The target is the ribosome maturation factor RimM from Bacillota: MENELMISVAKIVGVQGLNGELKLVPLSDHPGRFTEMAGKRFVWQRDGETRLVEVESVRGAGRPYLLILVGVNSRNLAEAFVGGDLAVPESELLPLPEGSFYIFQLVGLSVLDERGHSLGQIKEVLQPGSNDVYVIDGPKGQILIPALKSVVKGIDLVAREVRVELPAGLTDKV

The starting design is a minibinder of 72 residues: MSEELRRRIKRAIRGALRGDGEAEPVFIRVNKDDPSDVDVWYGDEPITDEEILELNRRAYKRREERLLRRLQ

Predicted structure:
Amino acid sequence: MENELMISVAKIVGVQGLNGELKLVPLSDHPGRFTEMAGKRFVWQRDGETRLVEVESVRGAGRPYLLILVGVNSRNLAEAFVGGDLAVPESELLPLPEGSFYIFQLVGLSVLDERGHSLGQIKEVLQPGSNDVYVIDGPKGQILIPALKSVVKGIDLVAREVRVELPAGLTDKV
Amino acid sequence: MSEELRRRIKRAIRGALRGDGEAEPVFIRVNKDDPSDVDVWYGDEPITDEEILELNRRAYKRREERLLRRLQ
């Protein structure tokens, strides 16, 4: 039974220009089909505040997309939305290609090194603009790993595991 | 995550990814008992904050050169 579980699918990270365009970053490792958001409604949320919003237009190819919300047609009005997430019910998630994941699917997965030793669980995924970064909570502290194919060797949502290759000097310290 | 650590992470990644030639992955470890004790690797090589800043300086200089060429 799917009962109102809201999944953040994108984050508003800034304003572009004077006409209310918002910079939108998908909360996933793939840009998805966010240009198809036009005419759709989302829940905007930040620090417990929520608002129902409707997307007027979307352009770009991801990181960022540029988004106009209905009724938000100036920089001043748009600034109020910066720092918030756009969310949908889980049943309304936009599909991603096979092998791509939303951030919420990755949080909590156990991270294993080449030897099968647990490094901890993914606590957070950072999106600094280039490659994503997995923040792993381990017993001796946090480990930050780039989400690159040369580093992340497998993601198994059924087993809830992520396999990675790390520098030898790092593995000696964890 | 602290704001200072987020800025350090962003700086390290920016420096590594904006360099010419072959980019290497950046790894970071934060000591649980001393959060100021942070190690950074560029590929298999540990690097210092000074080395990160130098990578950023080189990357910034090259970006500036590319932007100037586009304005021509």

The site centres on a target strand running through Q142 and L144. The binder's first strand pairs with it, the backbones of I28, V30 and the following loop residue K32 forming hydrogen bonds to target L144, Q142 and K140, respectively. On one side, binder F27 and W41 cover a hydrophobic patch that includes target P167 and L170, and binder D39 forms a salt bridge with target K173. On the other, the binder's first helix lies along the target from E124 to S130. All structures and binding effects described here are computed, not measured.

The first mutant is F27->E. The original phenylalanine, on the binder's first strand, nestles among target I145, P146, V151, L166, P167 and L170. The mutation is predicted to be strongly deleterious, and the binder can no longer be placed reliably on the target. A carboxylate probably pays heavily for shedding water among nonpolar side chains that offer it no partner.

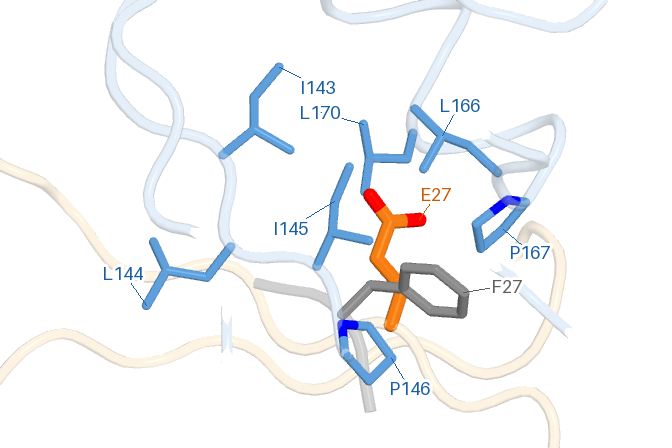
F27->E overlaid on the earlier pose, with the old side chain in gray, the new one in orange, and target residues including I145, P146 and L170 in blue. The close-ups each come from a single predicted structure, whose polar contacts are dashed; a bond that most other predictions lack is treated as absent in the text.

I28->K/N31->I alters two positions on the same strand. I28 shares a backbone hydrogen bond with target L144, while N31 only grazes target K140 and G141. Predicted affinity is far lower than for the starting design, and no dependable binding geometry emerges. Losing a β-branched residue may weaken the paired strand, although the two mutations cannot be judged separately.

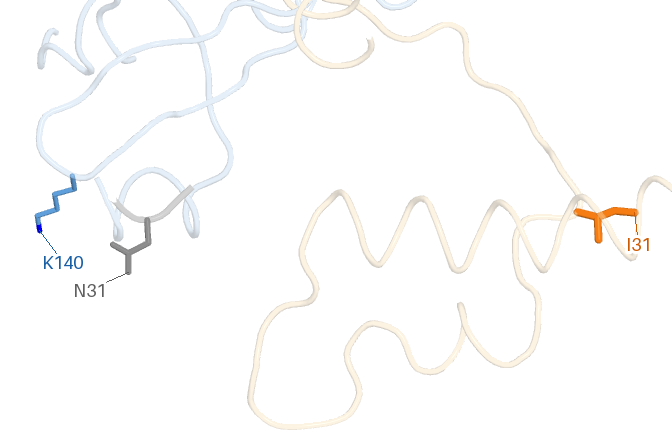
N31->I overlaid on the earlier pose, near target K140.

R29->F replaces a first-strand arginine that rests against target K173, bringing two positive charges together. The mutation is predicted to improve binding, and this mutant becomes the running best. The new ring contacts target K140, G141 and V174, and binder K32 gains a hydrogen bond to the backbone of target P139, though binder I13 and L17 lose their packing. The likely benefit is twofold: charge repulsion disappears, and a broad nonpolar face takes its place.

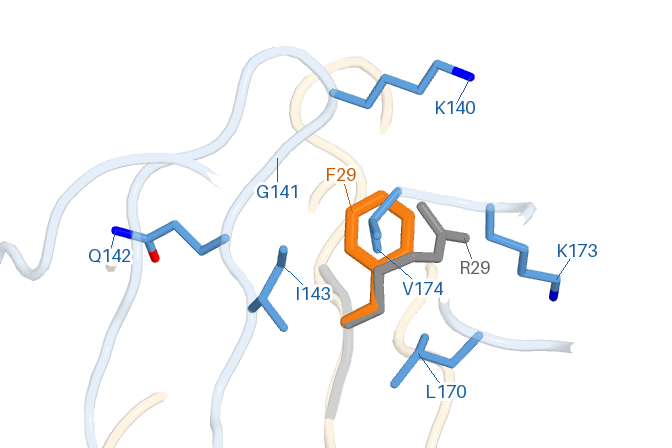
R29->F among target K140, G141, I143, K173 and V174.

F27->H puts an imidazole in place of the phenyl ring seated between target I145, P146, L170 and their neighbours. The mutant scores far below the running best, with no trustworthy model of the complex. Since histidine and glutamate fare alike, the pocket appears to need hydrophobicity, and a flat ring alone is not enough.

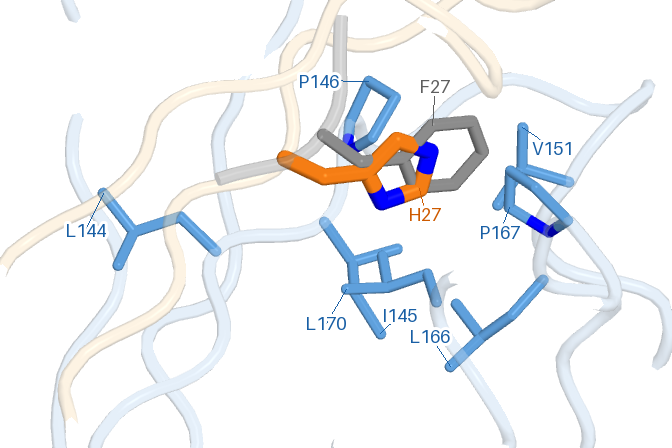
F27->H overlaid on the earlier pose, with target I145, P146, V151, L166, P167 and L170.

E22->D/P25->G/W41->Y combines two loop mutations with one on the second strand. E22 has no lasting partner, P25 leans on target V151, and W41 covers target P167, G169 and L170. The modelled interface improves, and all three mutations are carried forward. Y41 lies against target L170 and K173, G25 skims target P146 and L148, and D22 remains free, while binder F29 moves toward target I143. A smaller ring and a more flexible loop may let the strands settle better, but no single mutation can be credited.

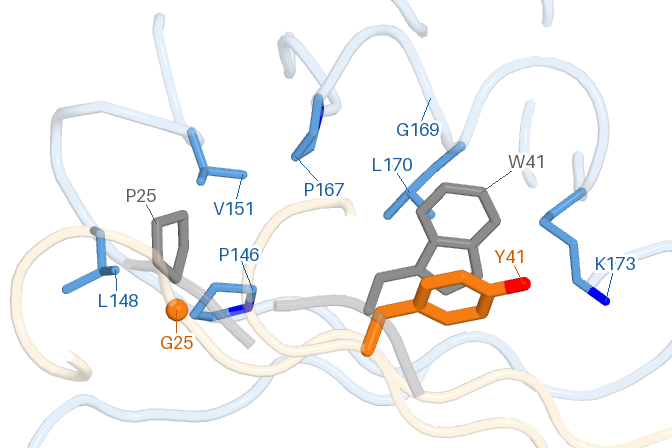
W41->Y and P25->G, with target P146, L148, V151, L170 and K173.

In M1->Q/I28->S/Y41->W, the terminal methionine being replaced touches target V135, I28 both bonds to and rests on target L144, and Y41 meets target L170 and K173. The combination is predicted to impair binding severely, leaving the binder's position uncertain. Tryptophan was compatible with docking in the starting design, so suspicion falls more on the other mutations, especially serine, which removes nonpolar bulk from the paired strand.

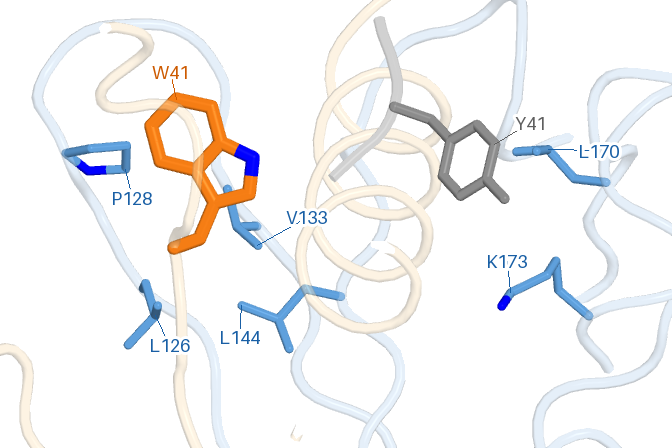
Y41->W overlaid on the earlier pose, with target residues including L170 and K173.

L17->T/I28->M/Y41->D spans the first helix and both strands, where L17 contacts target S130, I28 target L144, and Y41 target L170 and K173. Predicted affinity is much lower, and no convincing complex forms. Methionine stays hydrophobic but lacks β-branching, and aspartate puts a charge where a ring covered a leucine. Either could contribute, as could threonine's poor fit to helices.

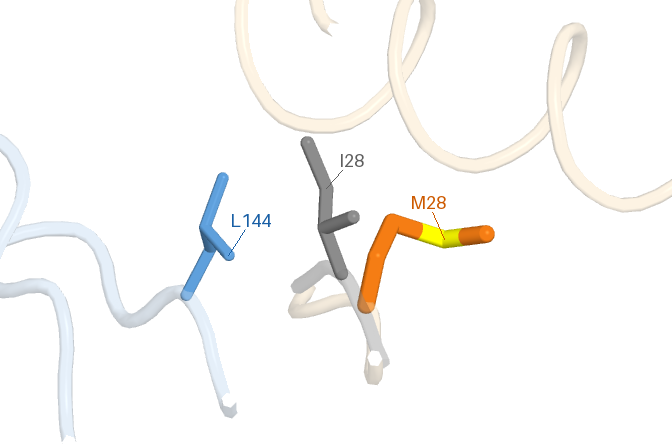
I28->M beside target L144.

I13->N/I28->T/F29->V changes a first-helix contact with target P128, the strand contact with target L144, and the ring now lying on target I143, L170 and K173. This mutant scores far below the running best and has no well-defined placement. Threonine and valine both suit strands, so the combined loss of hydrophobic surface is a likelier cause than backbone preference.

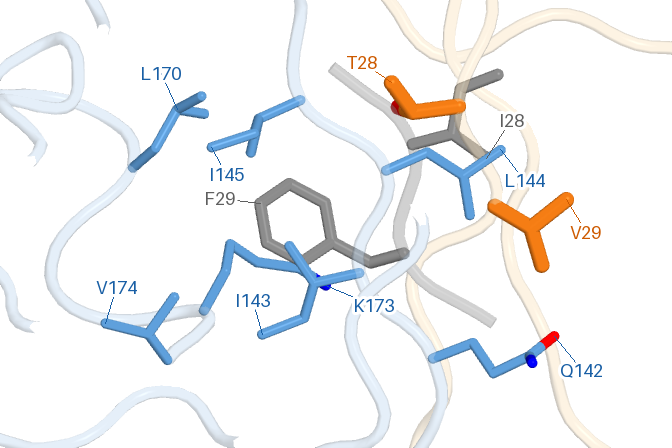
F29->V and I28->T overlaid on the earlier pose, with target I143, L144, L170 and K173.

R6->Y/I9->L is confined to the first helix, where R6 forms a salt bridge with target E124 and I9 sits against target L126 and L144. The modelled interface deteriorates sharply. Y6 now touches target L126, L9 shifts to target V133, and binder M1 leaves target V135. The new nonpolar contacts apparently fail to make up for the lost charge pair and the original packing.

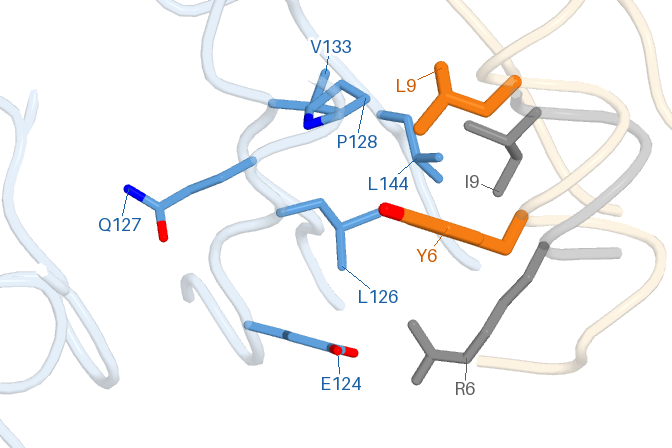
R6->Y and I9->L, with target E124, L126, V133 and L144.

The next mutant is L17->F/D22->E/N31->D. Beforehand, L17 rests on target S130, D22 has no regular partner, and N31 lightly brushes target K140. The set is predicted to be deleterious. Neither F17 nor E22 holds a contact, D31 stays marginal, and binder I13 picks up target V133. Loss of the leucine's packing may matter, but the contacts offer only a partial explanation.

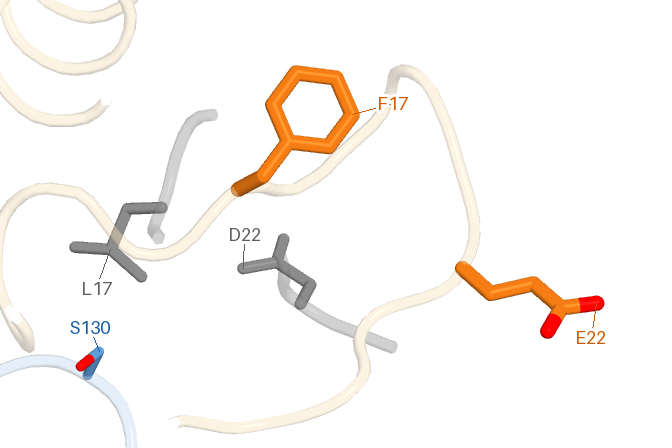
L17->F and D22->E near target S130.

G25->K/I28->R/Y41->F replaces the loop glycine near target P146 and L148, the isoleucine paired with target L144, and the tyrosine on target L170 and K173. Predicted affinity falls far below that of the running best, and the binding mode is unresolved. Two new positive charges beside nonpolar target surface seem a greater disturbance than the removal of a hydroxyl, though their effects are not isolated.

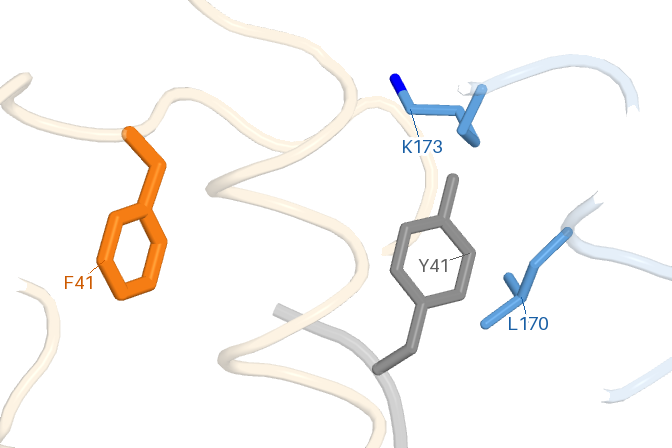
Y41->F overlaid on the earlier pose, with target L170 and K173.

Y42->F/N56->V changes one residue on the second strand and one in the second helix, neither in sustained contact with the target. The pair is predicted to be beneficial and joins the running best. The new side chains also stay clear of the target, but the binder shifts. Its L17 reaches target L144, D22 hydrogen-bonds to target S130, and E24 makes a backbone hydrogen bond with target N131. In exchange, binder M1 and I9 lose packing, and R6 gives up its salt bridge to target E124. The more hydrophobic residues may act indirectly, by adjusting how the binder packs internally.

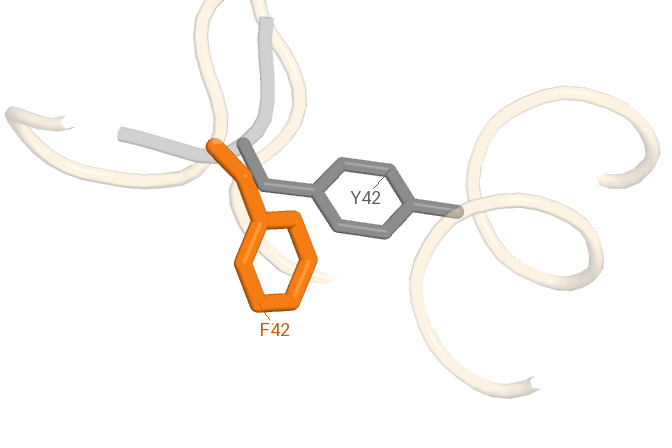
Y42->F, with no target residue near enough to be drawn.

A23->R/F29->L/D39->N involves a loop alanine at the fringe of target S130 and N131, the ring on target K140, G141 and V174, and the second-strand aspartate paired with target K173. The mutations are predicted to impair binding greatly. R23 remains peripheral, L29 turns to target L170, K173 and V174, and N39 offers target K173 a hydrogen bond instead of a salt bridge. Binder E24 also loses its bond to target N131. Weaker electrostatics, a smaller nonpolar face and a disturbed loop could all play a part.

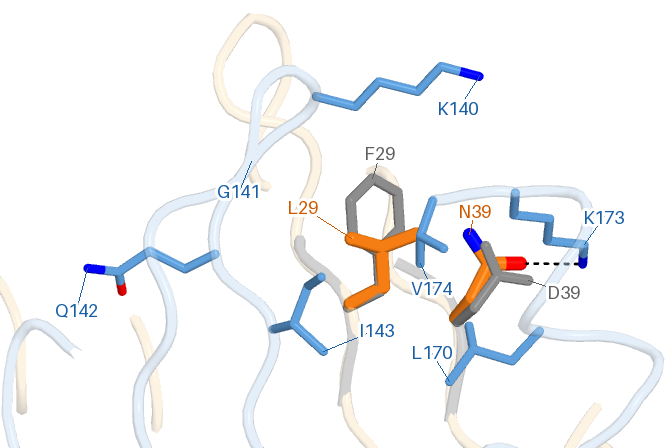
F29->L and D39->N, with target K140, G141, L170, K173 and V174.

In E24->L/G25->F/R63->Q, the outgoing E24 has its backbone bond to target N131, G25 hardly reaches target P146 and L148, and R63 on the second helix forms a salt bridge with target E124. The mutant scores far below the running best. F25 gains packing against target L148, V151 and P167, but Q63 disengages and the loop's hydrogen bonds to target S130 and N131 vanish. Added hydrophobic contact seems a poor trade for these polar interactions.

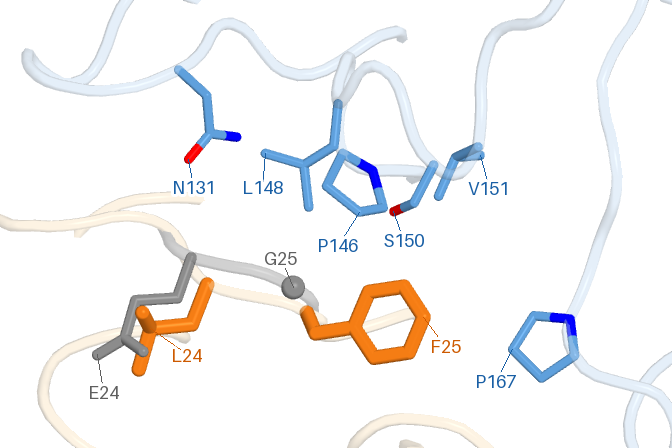
G25->F and E24->L, with target N131, L148, V151 and P167.

G21->S adds a small side chain to a loop residue in glancing contact with target P128 and G129. The mutation is predicted to be neutral and is not retained. Serine likewise only brushes target P128, which suggests that it has room but little to gain.

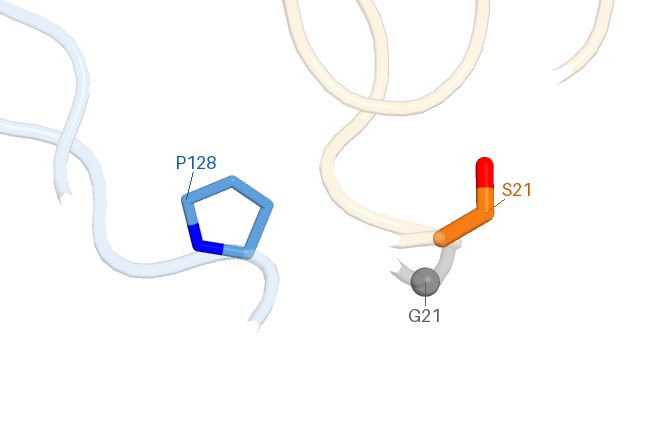
G21->S beside target P128.

E24->F/V26->A/D44->M alters the loop residue bonded to target N131 and two marginal contacts: first-strand V26 near target L144 to P146, and loop residue D44 near target P167. Predicted affinity is much lower, with no reliable docking. The earlier contacts do not readily explain so large an effect, though alanine's weaker strand preference or a reshaped loop might.

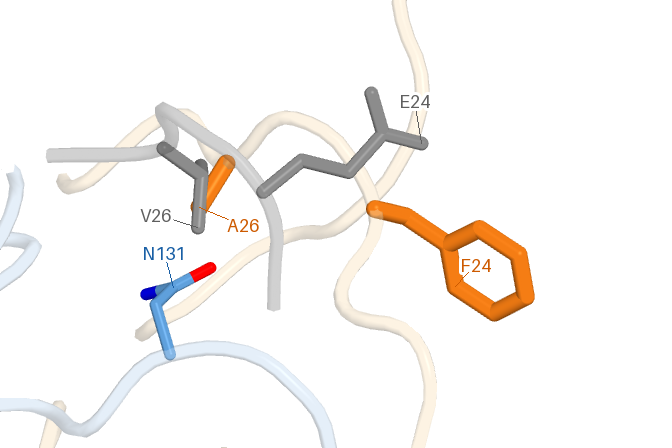
E24->F and V26->A overlaid on the earlier pose, near target N131.

N31->P places proline at the end of the first strand, where asparagine scarcely meets target K140 and G141. The mutant scores about level with the running best, which stays unchanged. P31 is equally peripheral, while binder F29 gains target I143 and L170 and binder L17 loses target L144. Proline is probably tolerated because its neighbours, V30 and K32, supply the backbone bonds to the target.

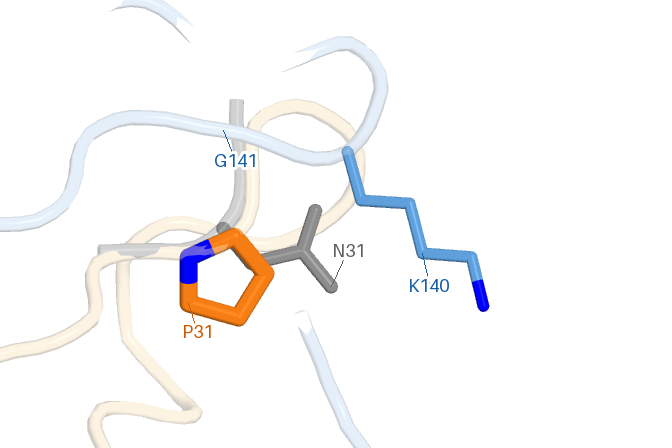
N31->P beside target K140 and G141.

Y41->W/R63->Y replaces the tyrosine that covers target P167, G169 and L170 and hydrogen-bonds to the L170 backbone, along with the arginine paired with target E124. The combination is predicted to be highly deleterious, and the binder finds no settled position. The larger indole may not reproduce tyrosine's fit, and Y63 cannot supply a positive charge, but their shares of the loss are unknown.

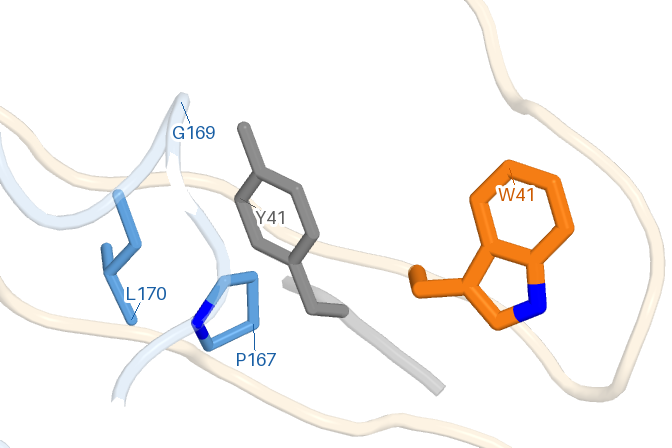
Y41->W overlaid on the earlier pose, with target P167, G169 and L170.

The best design overall carries E22->D/P25->G/R29->F/W41->Y/Y42->F/N56->V. It scores far above the starting design, and its interface is modelled with confidence.

Its sequence is: MSEELRRRIKRAIRGALRGDGDAEGVFIFVNKDDPSDVDVYFGDEPITDEEILELVRRAYKRREERLLRRLQ

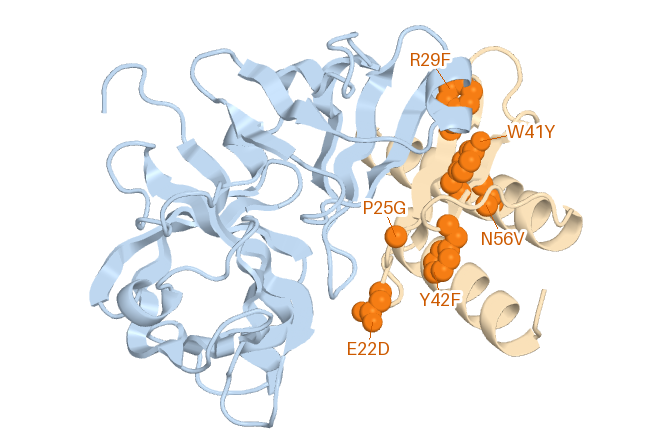
The whole final complex, with the target in pale blue, the binder in pale orange, and side chains that differ from the start as orange spheres.

For this target, the predictions favor a binder strand that pairs through the backbones of positions 28, 30 and 32 with target L144, Q142 and K140, supported by hydrophobic side chains. The clearest evidence is for phenylalanine at binder position 27, in the pocket around target I145 and L170, and for phenylalanine over arginine at position 29. Isoleucine at 28 and tyrosine at 41 also appear favored, although both positions are varied only alongside others.

Around this core, the preferred model has binder L17 on target L144 and a rim of matched polar groups: binder D39 with target K173, R63 with target E124, Y60 with target Q142, and D22 and E24 with target S130 and N131. Nonpolar residues at binder positions 42 and 56 seem to help indirectly as a pair, while positions 21 and 31 tolerate serine and proline, respectively. The predictions argue against polar or charged groups in the pocket, a positive charge beside target K173, stripping hydrophobic bulk from the paired strand, and trading the rim's salt bridges and hydrogen bonds for extra nonpolar contact.